Engineer: What is the target?

Analyst: A plasmid stabilization protein from Lentisphaerota, possibly just one domain of it. The site is a mostly helical surface, with hydrophobic side chains among polar and charged ones.

Engineer: The target sequence is: MKYKVIATEGAVKDINDIWTYIVLNDSLENADYVLAGLENSVKSLEQSPHKGHIPLELERISVLNYLEIHFKPYRIIYSIEGMSVHVFCVIDGRRNVQSIMNRRFLRW

The starting binder, a nanobody numbered sequentially along its chain, is: QVQLQESGGGLVQPGGSLRLSCAASGDTFFLISVGWYRQSPGKQRELVATISVNGVAVHVYSVKGRFTISRENAKNAWYLQMNSLKPEDTGVYYCHASFILRDDSWGQGTQVTVSS

This is the structural model for those sequences.
Amino acid sequence: MKYKVIATEGAVKDINDIWTYIVLNDSLENADYVLAGLENSVKSLEQSPHKGHIPLELERISVLNYLEIHFKPYRIIYSIEGMSVHVFCVIDGRRNVQSIMNRRFLRW
Amino acid sequence: QVQLQESGGGLVQPGGSLRLSCAASGDTFFLISVGWYRQSPGKQRELVATISVNGVAVHVYSVKGRFTISRENAKNAWYLQMNSLKPEDTGVYYCHASFILRDDSWGQGTQVTVSS
Repeated sequence: MKYKVIATEGAVKDINDIWTYIVLNDSLENADYVLAGLENSVKSLEQSPHKGHIPLELERISVLNYLEIHFKPYRIIYSIEGMSVHVFCVIDGRRNVQSIMNRRFLRW
Repeated sequence: QVQLQESGGGLVQPGGSLRLSCAASGDTFFLISVGWYRQSPGKQRELVATISVNGVAVHVYSVKGRFTISRENAKNAWYLQMNSLKPEDTGVYYCHASFILRDDSWGQGTQVTVSS
């Protein structure tokens, strides 16, 4: 059984920002490696979307409808809606994660 | 599907200039970067330059200072300005669009020939 994976505008922007940051501060080779890793991780949700866990930050405030998987150090936050998976954001776990999650998560 | 169309290739003398253009049609929502690749006869296709949707450009060493990749922000168009052309720059130049969660797109290529 295969889920349809949908990336939001915010998630696509996050991935663009990650690729761009690595290009500027490291190398094109590493930027492409990370992009491929993020894509493979997101695509894995087509087959196994329930493998993620509830982000601790969201669980703490009783928001239980999001899951996360990792491509270290990145966290990929998504929800399952019927046979669709919605990827809402991709967060560098080494950064100010709480602030980013609060901004994205608190929209209605 | 996103389709790419290159233009601007041709025959030029060493030291001359050309400007390649790449126009995209279709949905670019998932676009990560656009790049120019080239292929000389008998060789593998190699990167020349790439630019992110955020405007960050990278050029390979052999063209740095001579070539400039750029994007027209109001349009789905990208350019490669090629100055101080050398015979070793001869090849077919391809526009490439890299996406997340979509297949990448390639143009059909435009011939650049640098010869006396």

Analyst: Every structure and outcome here is a prediction, and none rests on measured binding.

Engineer: The first candidate is Ile32Val, in the binder's CDR1. How does it fare?

Analyst: It is predicted to diminish binding. Isoleucine lies against the target's Asn16, Trp19 and Leu35. Valine, one carbon shorter, keeps the last two but misses Asn16, which may account for the loss.

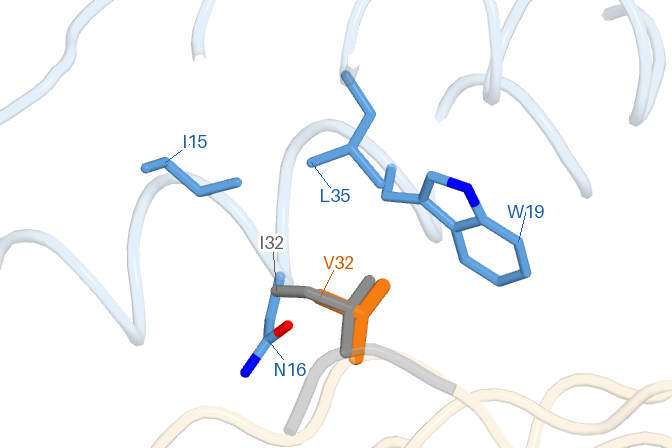
Ile32Val near the target's Asn16, Trp19 and Leu35, with the old side chain gray, the new one orange and target residues blue. Throughout, dashed lines are the polar contacts of just the one model drawn; some don't hold up in repeat predictions, and the text doesn't count them.

Engineer: What about Ile100Thr, in CDR3?

Analyst: Predicted binding diminishes sharply. Isoleucine nestles among the target's Val12, Ile15, Leu35 and Glu39, whereas threonine yields no reliable binding pose. A hydroxyl probably suits this largely hydrophobic patch poorly.

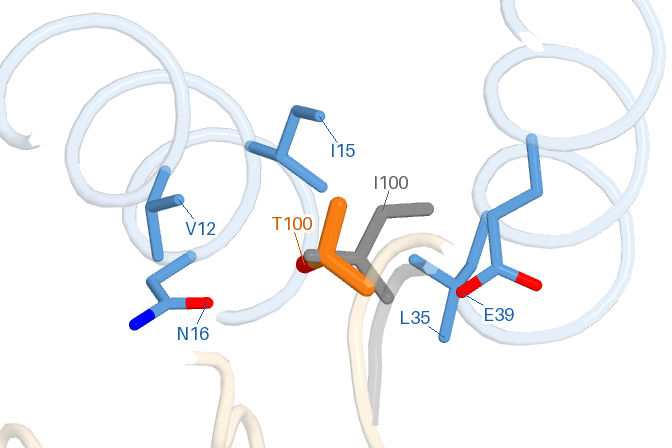
Ile100Thr with the target's Val12, Ile15, Leu35 and Glu39.

Engineer: And Ser33Asp, in CDR1?

Analyst: That swap is predicted to diminish binding greatly. Serine rests on the target's Trp19, and with aspartate the complex cannot be placed with confidence. Burying a negative charge against that aromatic ring is likely costly.

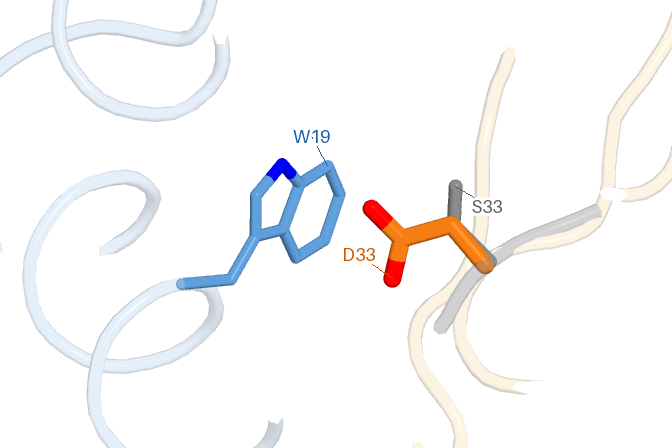
Ser33Asp, laid onto the earlier design's pose, beside the target's Trp19.

Engineer: How does Phe30Arg do in the same loop?

Analyst: It is predicted to diminish binding by a wide margin. Both side chains contact the target's Val12, so the contacts alone don't explain it. A charged group may be a poor neighbor for that nonpolar residue.

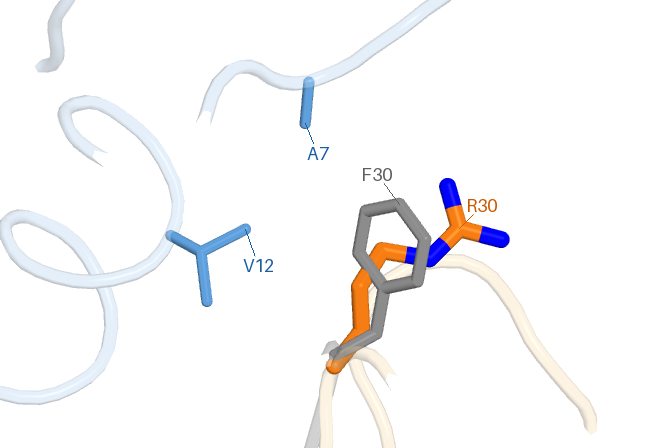
Phe30Arg near the target's Ala7 and Val12.

Engineer: What does Leu101Ile do in CDR3?

Analyst: It greatly diminishes predicted binding. Leucine leans on the target's Val42 and Lys43 while its backbone hydrogen-bonds to Glu39. The isoleucine version has no dependable pose, perhaps because branching next to the backbone disturbs that arrangement.

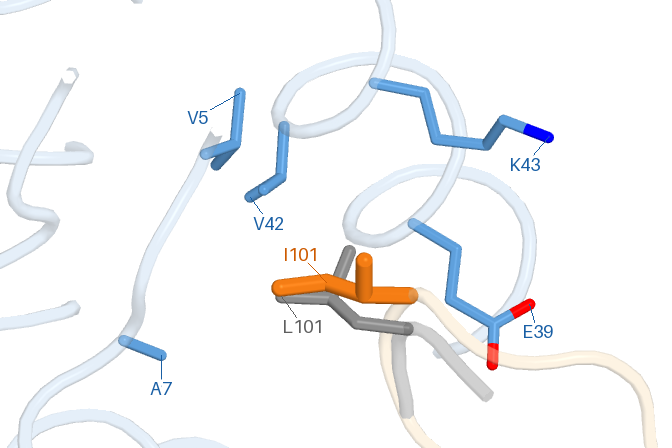
Leu101Ile with the target's Glu39, Val42 and Lys43.

Engineer: Suppose CDR1 and CDR2 change together, with Ser33Asp/Thr50Met?

Analyst: The pair is predicted to diminish binding steeply. Ser33 sits on the target's Trp19 and Thr50 grazes its Trp19 and Leu28, but the variant's placement is uncertain. Aspartate alone has the same effect, so we learn little about methionine.

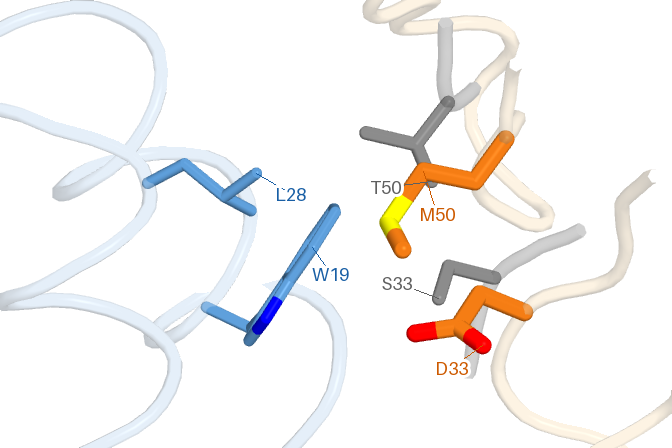
Ser33Asp/Thr50Met near the target's Trp19 and Leu28.

Engineer: And Ile100Leu?

Analyst: Binding is predicted to diminish substantially. Leucine keeps the target's Ile15 and Glu39 but loses its Val12 and Leu35, and the binder's Ile32 slips off the target's Asn16. Since the two side chains are isomers, shape seems to matter here as well as hydrophobicity.

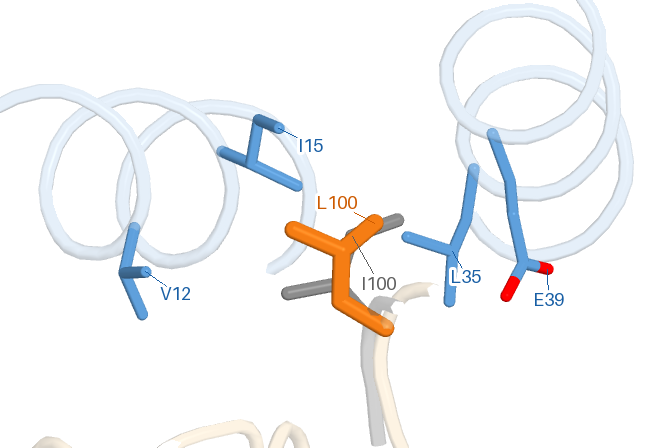
Ile100Leu among the target's Val12, Ile15, Leu35 and Glu39.

Engineer: What comes of Ile32Leu/Phe99Leu, in CDR1 and CDR3?

Analyst: Together they are predicted to diminish binding heavily. No trustworthy pose replaces the one where Ile32 meets the target's Asn16, Trp19 and Leu35 and Phe99 brushes its Glu39. Either swap could be responsible.

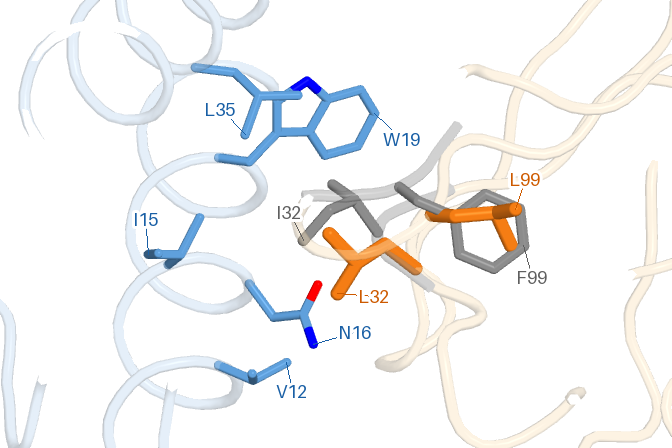
Ile32Leu/Phe99Leu, laid onto the earlier design's pose, with the target's Asn16, Trp19 and Leu35.

Engineer: How about Ser33Met/Arg102Lys, in the same two loops?

Analyst: This candidate is predicted to diminish binding severely, and its pose is unresolved. Arg102 only skims the target's Glu39, and lysine keeps the charge. I suspect methionine crowds the target's Trp19 where serine fits, though the swaps aren't separated.

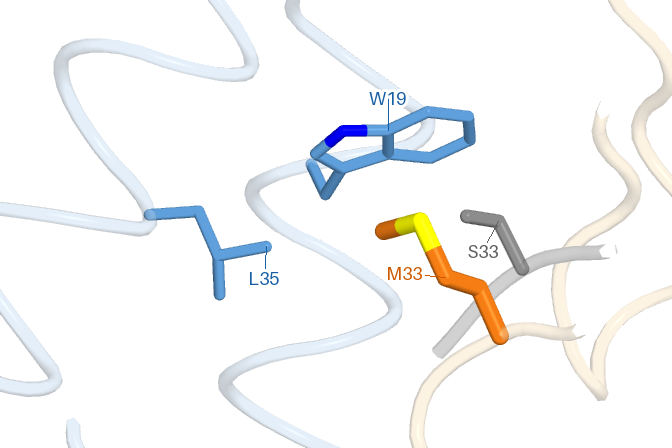
Ser33Met near the target's Trp19 and Leu35.

Engineer: And Phe30Leu/Ile32Leu, both in CDR1?

Analyst: Predicted binding diminishes greatly. The original residues cover the target's Val12, Asn16, Trp19 and Leu35, while the double leucine settles on no convincing pose. Both candidates containing Ile32Leu share that result, which casts suspicion on it without isolating it.

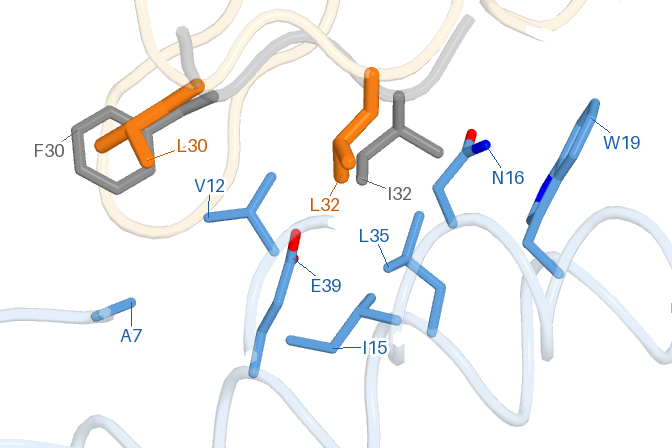
Phe30Leu/Ile32Leu with the target's Val12, Asn16, Trp19 and Leu35.

Engineer: What happens with Ser33Phe/Val56Ser, in CDR1 and CDR2?

Analyst: They are predicted to diminish binding drastically, leaving the pose in doubt. Phenylalanine adds bulk beside the target's Trp19, and serine removes the valine that covers its Thr20 and Leu24. Crowding, lost hydrophobic contact or both could explain it. The starting design is still the running best.

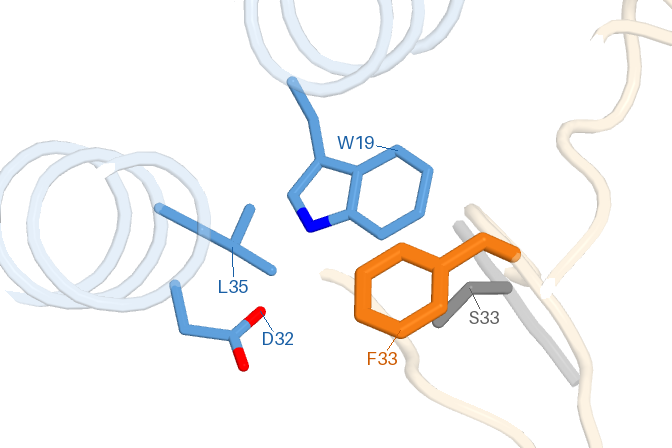
Ser33Phe near the target's Trp19, Asp32 and Leu35.

Engineer: What about Ser98Lys, in CDR3?

Analyst: It is predicted to boost binding. Serine scarcely reaches the target's Leu35. Lysine lies along that leucine and forms a salt bridge with the target's Asp32, so its hydrocarbon stem and charged tip probably both contribute. This becomes the running best.

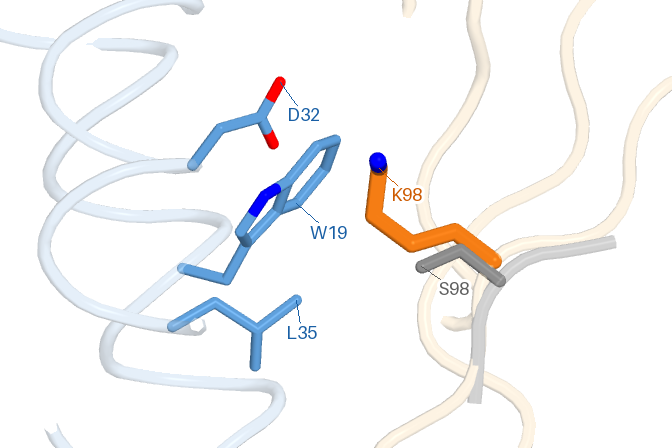
Ser98Lys with the target's Trp19, Asp32 and Leu35.

Engineer: With Lys98 in place, what does Val34Ser do in CDR1?

Analyst: Predicted binding is essentially unchanged. Neither side chain makes lasting contact with the target, which fits the indifference. The running best keeps valine.

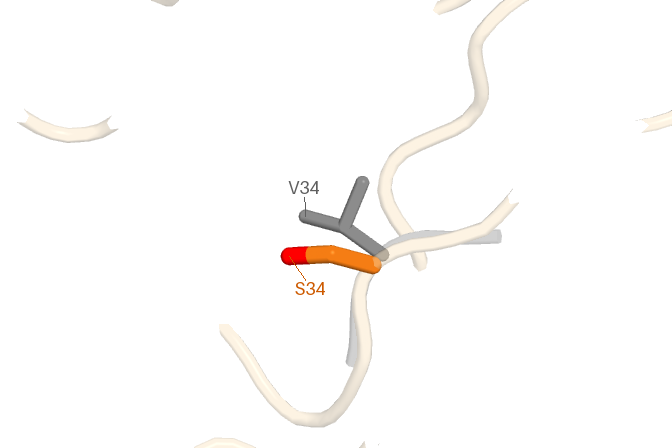
Val34Ser, with no target residue close enough to be drawn.

Engineer: And Thr28Leu/Phe30Leu, also in CDR1?

Analyst: They leave predicted binding about level. Position 28 has no stable contact either way, and Leu30 only grazes the target's Ala7 and Val12. The binder's Leu31 gains a backbone hydrogen bond to the target's Asn16, while Ile32 loses that asparagine and Ile100 loses the target's Ile15. These shifts may cancel, and neither swap is kept.

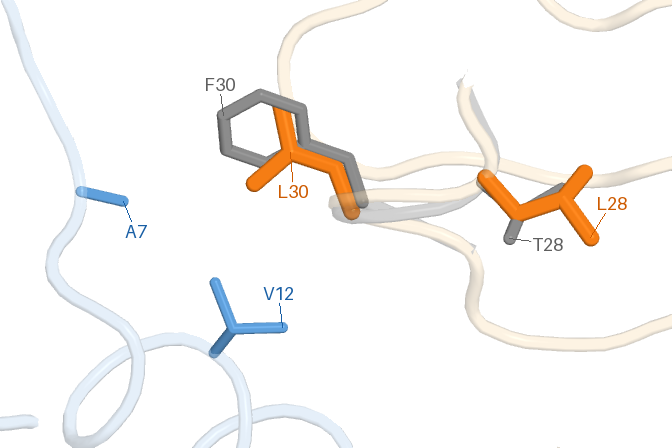
Thr28Leu/Phe30Leu near the target's Ala7 and Val12.

Engineer: How does Ile32Val fare now, alongside Lys98?

Analyst: This time predicted binding holds roughly steady. Valine again keeps the target's Trp19 and Leu35 and misses Asn16, but now the backbone of the binder's Leu31 hydrogen-bonds to that asparagine, possibly compensating. A swap's effect can depend on the rest of the design. The running best stays as it is.

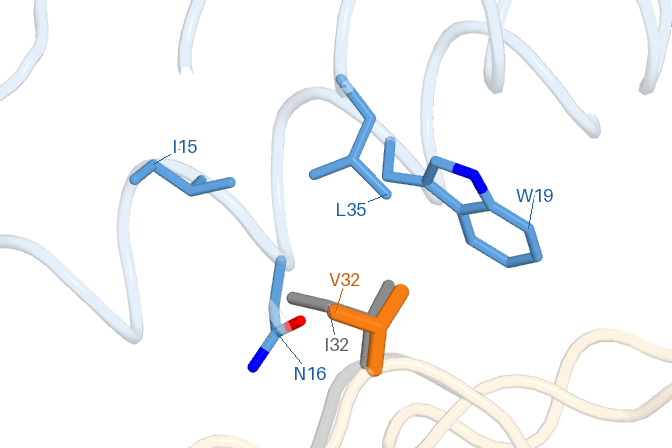
Ile32Val with the target's Ile15, Asn16, Trp19 and Leu35.

Engineer: What about Phe30Leu/Ile32Val?

Analyst: The combination is predicted to boost binding. Leu30 only brushes the target's Val12, and Val32 retains just Trp19, but the binder's Leu31 makes the backbone hydrogen bond to Asn16. In CDR3, Ile100 trades the target's Leu35 and Glu39 for Val12, and Leu101 adds packing against Glu39.

The two smaller side chains may let the loops settle better. The hydrogen bond can't be the whole reason, since it also appears in candidates with no gain. Both swaps join the running best.

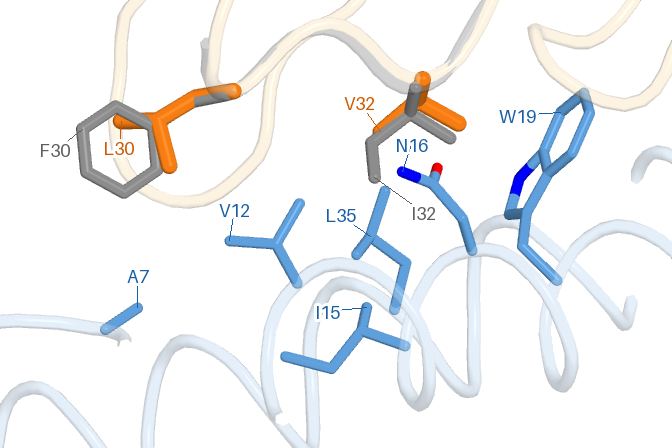
Phe30Leu/Ile32Val near the target's Val12, Asn16, Trp19 and Leu35.

Engineer: And Ser52Asp/Leu101Phe, in CDR2 and CDR3?

Analyst: That pair is predicted to diminish binding. Asp52 keeps serine's hydrogen bond to the target's Thr20 and packs there, but leaves Trp19. Phe101 holds the target's Glu39 and Val42 but loses Lys43.

The binder's Asn54 also loses its hydrogen bonds to the target's Asp17 and Thr20, and Thr50 leaves the target's Leu28. New contacts from Val58 to the target's Val23, and from Ile100 to its Leu35 and Glu39, apparently don't compensate. The swaps' effects can't be separated, and neither is kept.

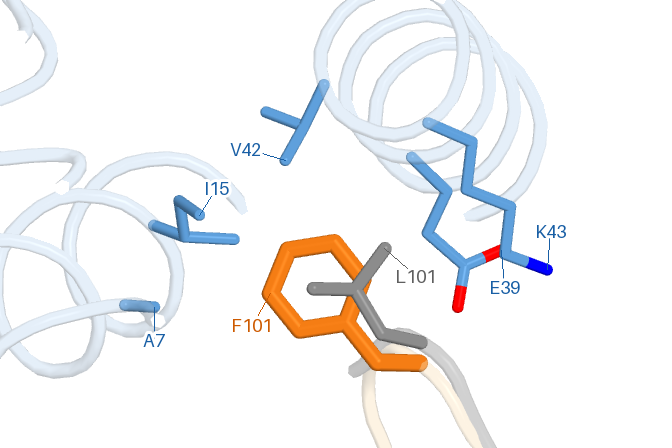
Leu101Phe with the target's Glu39, Val42 and Lys43.

Engineer: Which design is best overall?

Analyst: The one carrying Phe30Leu/Ile32Val/Ser98Lys. It is predicted to boost binding greatly over the start, with a confidently modelled interface.

Its sequence is: QVQLQESGGGLVQPGGSLRLSCAASGDTFLLVSVGWYRQSPGKQRELVATISVNGVAVHVYSVKGRFTISRENAKNAWYLQMNSLKPEDTGVYYCHAKFILRDDSWGQGTQVTVSS

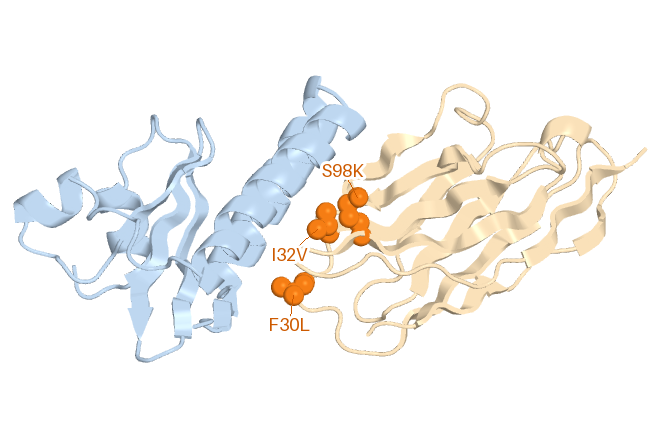
The whole final complex, with the target pale blue, the binder pale orange and the side chains that differ from the start as orange spheres.

Engineer: So what does this target want from a binder?

Analyst: In CDR3, the predictions favor lysine at 98, reaching across the target's Leu35 to Asp32. They favor isoleucine at 100 against the target's Val12 and Ile15, and leucine at 101 against its Glu39, Val42 and Lys43.

In CDR1, they favor small, uncharged serine at 33 on the target's Trp19, and leucine at 30 paired with valine at 32. The binder's Phe29 covers the target's Glu9 and Val12, and Leu31 offers its backbone to Asn16. In CDR2, the favored design keeps polar Ser52 and Asn54 for hydrogen bonds to the target's Thr20, with Asn54 also reaching Asp17, and hydrophobic Val56 against its Leu24.

The predictions argue against arginine at binder position 30, aspartate at 33, threonine or leucine at 100, and isoleucine at 101. Bulky residues at 33 and leucine at 32 also look unfavorable, though they appear only alongside other swaps.